Target, a pyridoxamine 5'-phosphate oxidase N-terminal domain-containing protein: MTSTPSRDAATRKKDVLAALERQGHYWLATAEIGGRPHMIAVSGWWDGGDIVITTLGTSKTARNMAMNPAVMLAGGDPSDAILIQAQVIDSAAVDDSADLAQGYKKAVGWDPREMDGWMFFRLRPTRIQAFRGYDEIEDRDVMVRSRWVV

Starting minibinder, 93 residues: MTLEERLAAQERALRETSAGEKPLSEISFEAMVELVRELAAALPDSEAVQRVRDALRMLEAGFGPDDDDEEDLLSQMTQAVSEVRAAIDRRRQ

This is the structural model for those sequences.
């Protein structure tokens, strides 16, 4: 058994924020009203409070989010996990969102307004769990009810 | 044909498919993966190369040919190729 010493809550939050600033890609899970799950990989931008993603507005992912705003994102990998429960709190055509498109382009490097039919979705985290292996499971919550634990 | 010309051709194909002008079946997923691999190998180690490698992993881990939602596949391919373009443009700056 090898372990890095468990991080305290302030360190774990700091590491999560740093990871969100660097994280350009997420696994995004959405679901139909009936609960059937769907998962894709998306580029995403952490703007300091929300994760902004873009996708084709007619895609299954977009249709799920329009009908069921509860989503989950995974960043990192299972040995350094960041699991995010979130709600879709806004959506807009990318052509109607110049300030958002500008921030997105700065963060991920490309502008979805250059393509037809894309939408932005703003995902508000409600719960964030972060842990590096078994020793961090008990204290894995770093955000609950949209509030950082520390 | 240069890597840049191949990338521009893939970008054009993705735009035309997104616009509904051509079916997704006209885009070779295998050719796109190979192009992204070649581009990743051609770039020096940097943050930009890491983004290209991440985009390649996402493209390779995406839904397979039996996924019935073509527009999610199109979205994933477009995002990966756009990350590659961004990495190349960042290197030129």
């Amino acid at each position: 058994m090898t372990s890095t010493p468990s991080r305290d809550a302030a360190t774990r939050k700091k590491d999560v924020l740093a990871a969100l600033e660097r994280q350009g890609h997420y696994w995004l899970a959405t679901a139909e009203i009936g609960g059937r799950p769907h998962m894709i990989a998306v580029s995403g931008w952490w703007d300091g409070g929300d994760i902004v993603i873009t996708t084709l507005g007619t895609s299954k992912t977009a249709r799920n989010m329009a009908m069921n705003p509860a989503v989950m994102l995974a960043g990192g990998d299972p040995s350094d996990a960041i699991l995010i429960q979130a709600q879709v709190i806004d959506s807009a055509a990318v052509d109607d969102s110049a300030d958002l498109a500008q921030g997105y382009k700065k963060a991920v490097g490309w502008d979805p307004r250059e393509m037809d039919g894309w939408m932005f979705f703003r995902l508000r985290p409600t719960r964030i769990q972060a842990f590096r292996g078994y020793d961090e499971i008990e204290d894995r919550d770093v955000m609950v009810r949209s509030r950082w634990v520390v | 044909m240069t890597l840049e010309e191949r990338l521009a051709a893939q970008e054009r194909a993705l735009r035309e498919t997104s616009a509904g002008e051509k079916p997704l079946s006209e885009i070779s997923f295998e050719a796109m993966v190979e192009l992204v691999r070649e581009l990743a190998a051609a770039l020096p180690d940097s943050e930009a190369v890491q983004r290209v490698r991440d985009a390649l992993r996402m493209l390779e881990a995406g839904f397979g040919p039996d996924d019935d939602d073509e527009e999610d596949l199109l979205s994933q391919m477009t995002q990966a190729v756009s990350e590659v373009r961004a990495a190349i443009d960042r290197r030129r700056q």

The site was a set of target strands bearing H25, W27, H38 to S43, T54 to L56 and W118, bordered by T58 to T61 and by loop residues W110 and M115. Binder helix 4 lay across it, with further contacts from helix 3, the loop between them and helix 1. All structures and binding effects here were computed, not measured, and may be mistaken. Every edit was made in the binder, starting from the best design so far, called the template.

Mutant 1 combined A to N at position 19, T to F at position 78 and A to N at position 86, and was disfavored by the calculation. On helix 4, T78 had rested against target M115 and W118, and the phenylalanine reached W110 as well. Both asparagines kept the contacts of the alanines they replaced, while binder E83 lost its hydrogen bond to target S43. The ring may have been too bulky, or the asparagines poorly suited to helices, but the effects could not be separated.

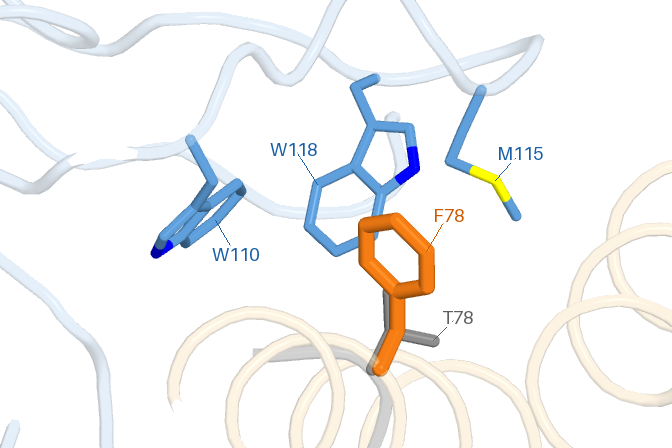
T to F at position 78 beside target W110, M115 and W118, with the old side chain gray, the new one orange and target residues blue. Here and below, any dashes link polar atoms that lie close in one sampled model; the discussion ignores those that don't recur across predictions.

Mutant 2, T to V at position 78, left predicted stability about the same. Valine has a methyl where threonine has a hydroxyl, and it added target W110 to the existing contacts with M115 and W118. Binder D72 and S75 also gained hydrogen bonds. These additions brought no clear benefit, and the starting design remained the template.

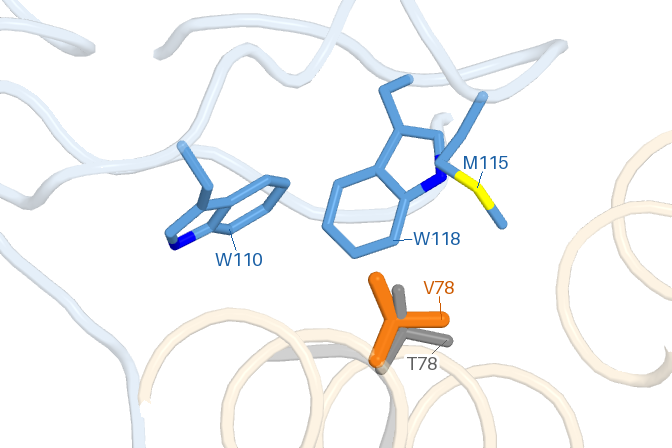
T to V at position 78, with target W110, M115 and W118.

In mutant 3, E to I at position 83 made little difference to the calculation. The helix 4 glutamate had hydrogen-bonded to target S43, whereas isoleucine only grazed S43 and W110. That bond appeared dispensable in this setting. The edit was not kept.

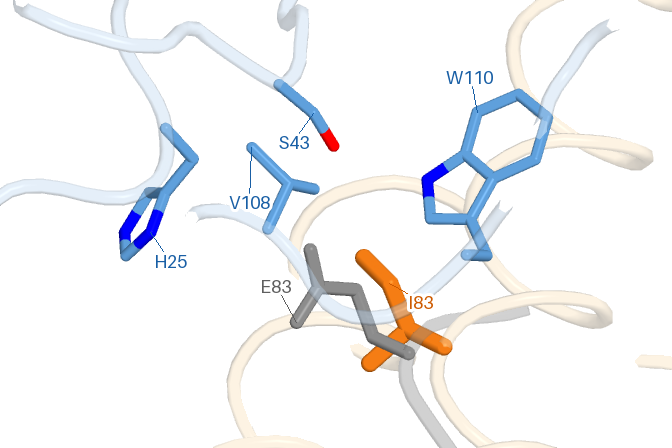
E to I at position 83, with target H25, S43, V108 and W110.

Mutant 4 paired Q to M at position 76 with T to V at position 78 and was predicted to stabilize the complex. On helix 4, Q76 had touched target I40, and methionine covered both I40 and A41. V78 again met target W110, M115 and W118. On helix 3, A55 gained contact with target H25 and M58 with target Y26, although binder Q79 lost a hydrogen bond to the target T54 backbone. Since valine alone had been neutral, the gain probably came from methionine, alone or with valine, offering a nonpolar side chain to a nonpolar patch. This mutant became the template.

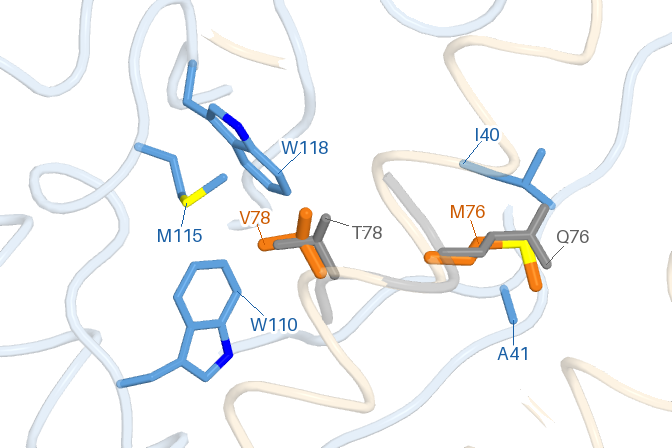
Q to M at position 76 and T to V at position 78, with target I40, A41, W110, M115 and W118.

The calculation disfavored mutant 5, D to P at position 66. This loop aspartate had formed a salt bridge with target R36, and proline made no lasting contact. Either the missing charge or proline's restricted backbone could have been responsible.

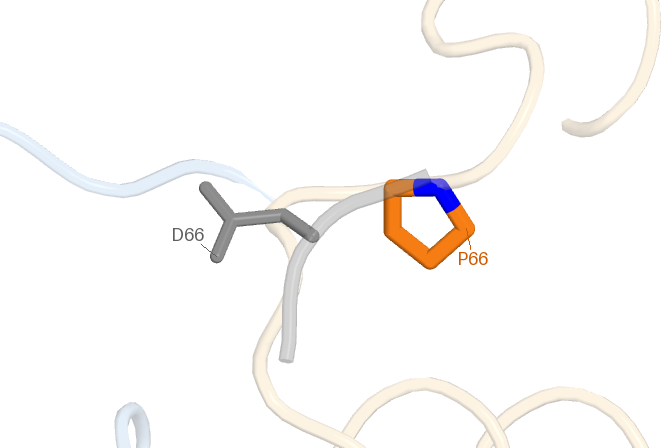
D to P at position 66, with the old binder laid onto the new pose.

Mutant 6, S to F at position 75, was predicted to destabilize the complex severely. The helix 4 serine had hydrogen-bonded to target T55 and the L56 backbone while lying against W118. With phenylalanine, the binder could not be placed reliably. A large ring with no hydroxyl probably could neither fit this close approach nor satisfy its polar groups.

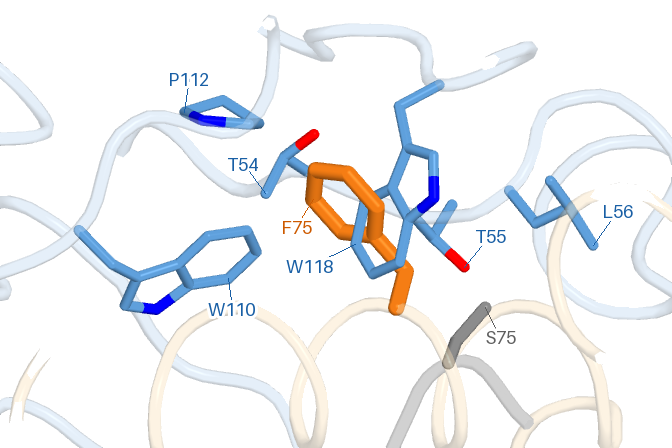
S to F at position 75, laid onto the template's pose, with target T54, T55, L56 and W118.

Mutant 7 carried M to R at position 58 and was strongly disfavored by the calculation. From helix 3, methionine had nestled against target H25, Y26, W27 and A41. The arginine version gave no trustworthy bound arrangement, plausibly because burying a charge on this largely aromatic surface was costly.

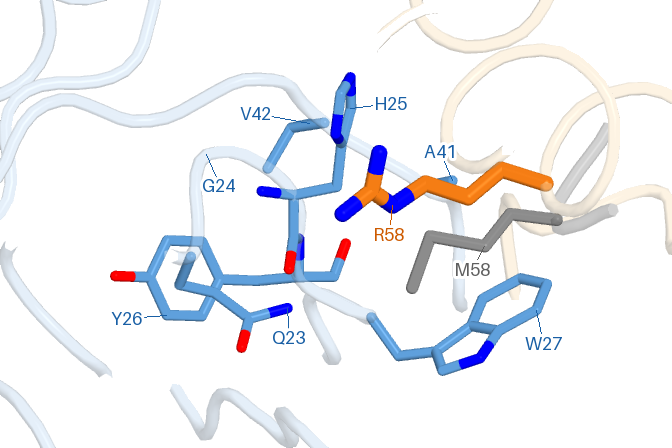
M to R at position 58, laid onto the template's pose, with target H25, Y26, W27 and A41.

Mutant 8 changed D to N at position 72, M to Y at position 76 and Q to F at position 79, and the predicted destabilization was large. All three sat on helix 4. D72 had hydrogen-bonded to target H38, S59 and T61, M76 had covered target I40 and A41, and Q79 had bonded to the target S43 backbone. The new pose was too uncertain to read. Disrupted hydrogen bonding and crowding by the rings were both possible, and no single edit could be blamed.

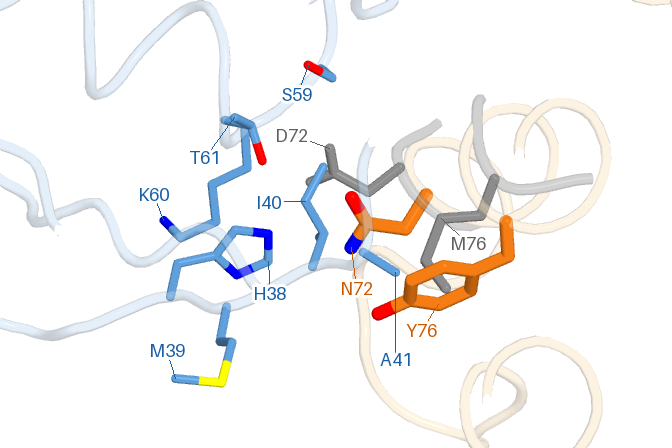
D to N at position 72 and M to Y at position 76, with target H38, I40, A41, S59 and T61.

For mutant 9, D to L at position 69, the complex was predicted to be much less stable. The loop aspartate's hydrogen bond to target H38 gave way to simple packing. Binder E71 also lost its hydrogen bond to target T58, and binder M58 its contact with target Y26. In the starting design D69 had instead met target K60 and R63, so a carboxylate may have suited this generally basic edge whatever its exact partner.

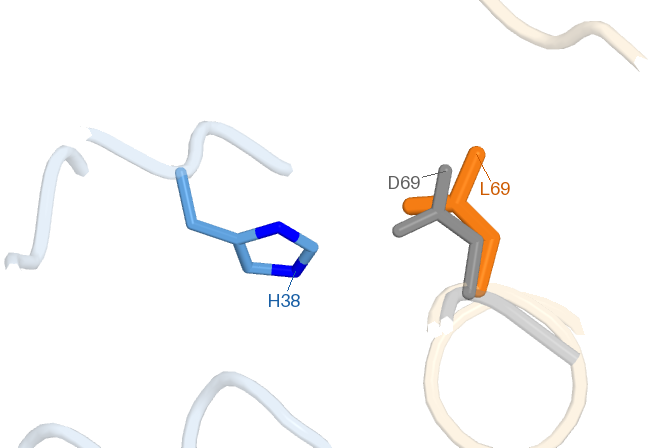
D to L at position 69, with target H38.

Mutant 10 brought together A to E at position 9, K to R at position 22 and E to P at position 47, and the calculation favored it. These positions, in helix 1, a loop and helix 3 respectively, had no persistent contact with the target before or after. Binder F63 gained packing against target I40, but the contacts did not explain how the edits helped. All three were carried into the template.

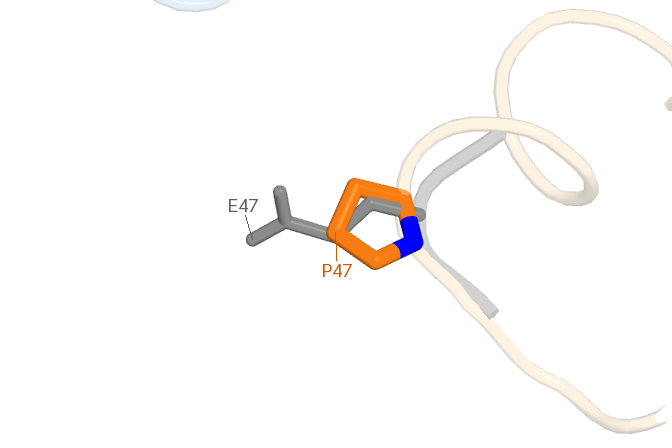
E to P at position 47 in binder helix 3.

Mutant 11, with L to F at position 14, R to H at position 51 and M to F at position 58, was predicted to destabilize the complex. Two marginal contacts became firmer, as F14 leaned on target M115 and H51 hydrogen-bonded to target H25. However, F58 kept only target W27 and A41, giving up H25 and Y26. Nearby, binder A61 parted from target W27 and binder F63 from target I40. A rigid ring may have followed this surface less well than flexible methionine, though that edit was not tested alone.

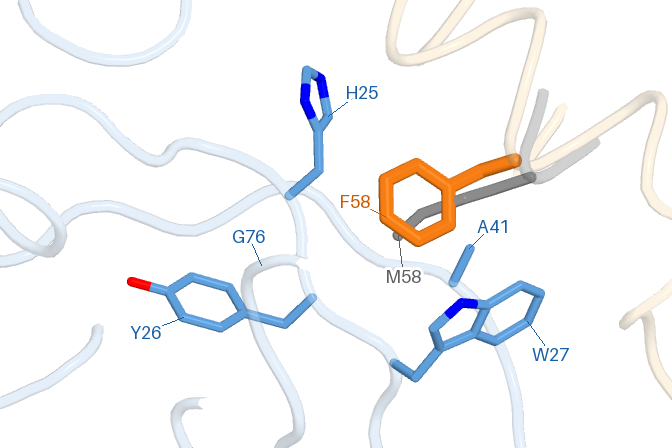
M to F at position 58, with target H25, Y26, W27 and A41.

Mutant 12, A to G at position 55, was favored by the calculation and became the template. The helix 3 alanine had pressed against target H25, which glycine only brushed. Binder D69 gained contact with target K60, while binder Q79 lost contact with target W110. Glycine usually costs helix stability, so removing the methyl may have compensated by letting the binder settle more comfortably. The contacts alone did not establish this.

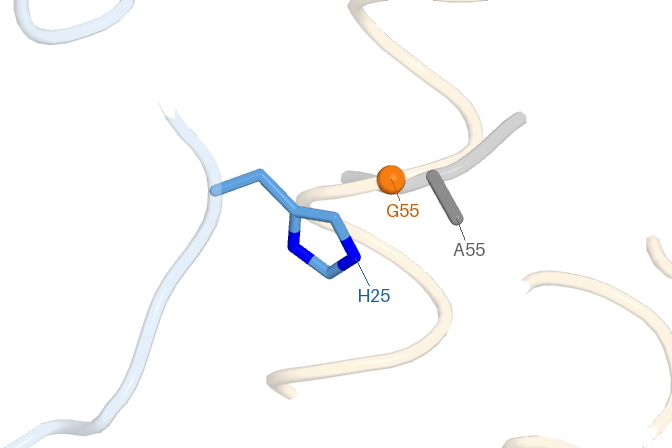
A to G at position 55, with target H25.

Mutant 13 changed R to M at position 51, D to E at position 66 and E to V at position 83, a combination the calculation heavily disfavored. R51 had lain against target Q23, but M51 occupied target H25, Y26 and W27, and binder M58 lost its hold on H25, Y26 and A41. E66 formed salt bridges with target R36 and K60, where aspartate had scarcely reached R36. V83 gave up hydrogen bonds to target H25 and S43. The two methionines may have competed for one patch. The loss of E83 could also have mattered, although isoleucine had been tolerated there in the starting design.

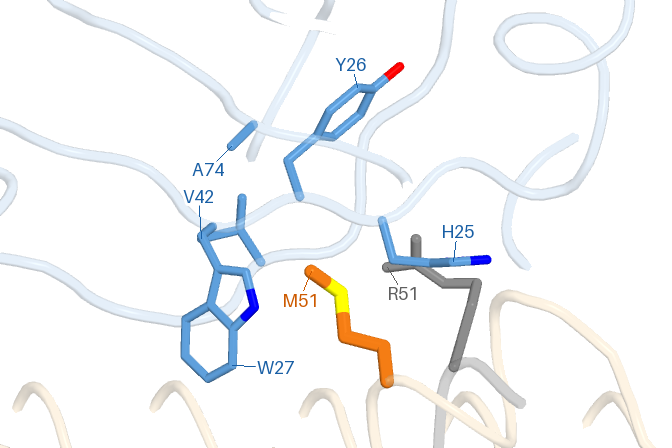
R to M at position 51, with the old binder laid onto the new pose beside target H25, Y26 and W27.

In mutant 14, Q to V at position 79 and S to W at position 82 left predicted stability essentially unchanged. Valine traded glutamine's contact with target V42 and its bond to the S43 backbone for packing against W110 and W118. One helical turn along, S82 had touched only target W110, whereas tryptophan also spread over P112, E114, M115 and W118 and hydrogen-bonded to E114. Gains and losses may have cancelled. Neither edit was kept.

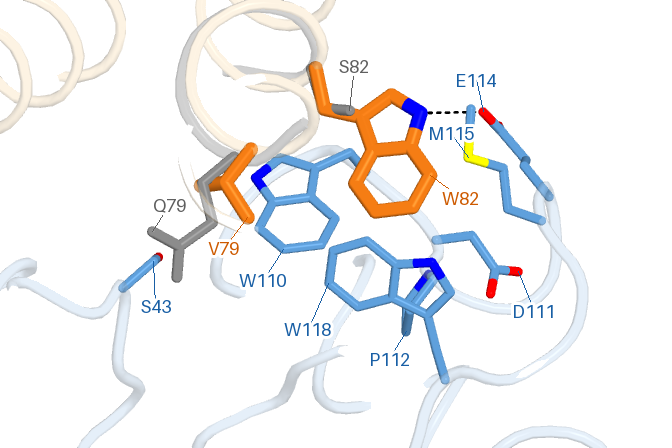
Q to V at position 79 and S to W at position 82, with target S43, W110, P112, E114, M115 and W118.

Mutant 15 applied M to R at position 58 to the current template and was predicted to destabilize the complex greatly. Methionine had still been covering target H25, Y26, W27 and A41, and arginine again left the binder without a dependable pose. The intervening edits, including the nearby glycine, had apparently made this patch no more hospitable to a charge.

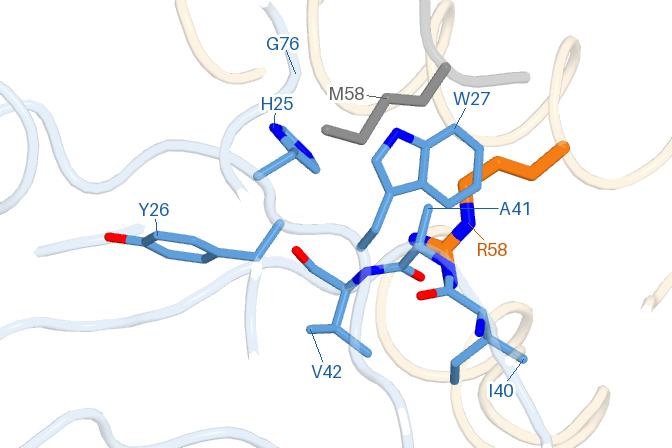
M to R at position 58, laid onto the template's pose, with target H25, Y26, W27, I40 and A41.

The best design was mutant 12, which the calculation strongly favored over the start. It carried A to E at position 9, K to R at position 22, E to P at position 47, A to G at position 55, Q to M at position 76 and T to V at position 78.

Final minibinder: MTLEERLAEQERALRETSAGERPLSEISFEAMVELVRELAAALPDSPAVQRVRDGLRMLEAGFGPDDDDEEDLLSMMVQAVSEVRAAIDRRRQ

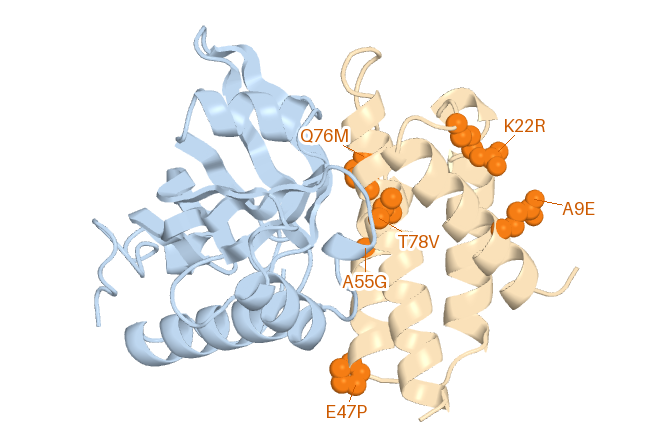
The whole final complex, with the target pale blue, the binder pale orange and side chains that differ from the start as orange spheres.

The predictions favored a binder with moderately sized nonpolar side chains on the target's hydrophobic patches. Binder M58 covered target H25, Y26, W27 and A41, with binder F63 alongside and glycine preferred to alanine at position 55. Binder V78 met target W110, M115 and W118 and was favored together with M76, although that methionine was not among the final model's main contacts. The polar part of the interface rested on small S75 against the target L56 backbone, D72 bonded to target H38 and T61, and acidic loop residues at positions 66 and 69. Binder positions 79, 82 and 83 appeared more tolerant.

The predictions argued most clearly against arginine at 58, a bulky ring at 75, leucine at 69 and proline at 66. Aromatic residues at 58, 76, 78 or 79, asparagine at 72 and methionine at 51 were suspect too, but appeared only alongside other edits. Added contacts often brought no predicted gain, and the favored designs were ones that preserved both the packing of M58 and the hydrogen bonding of D72 and S75.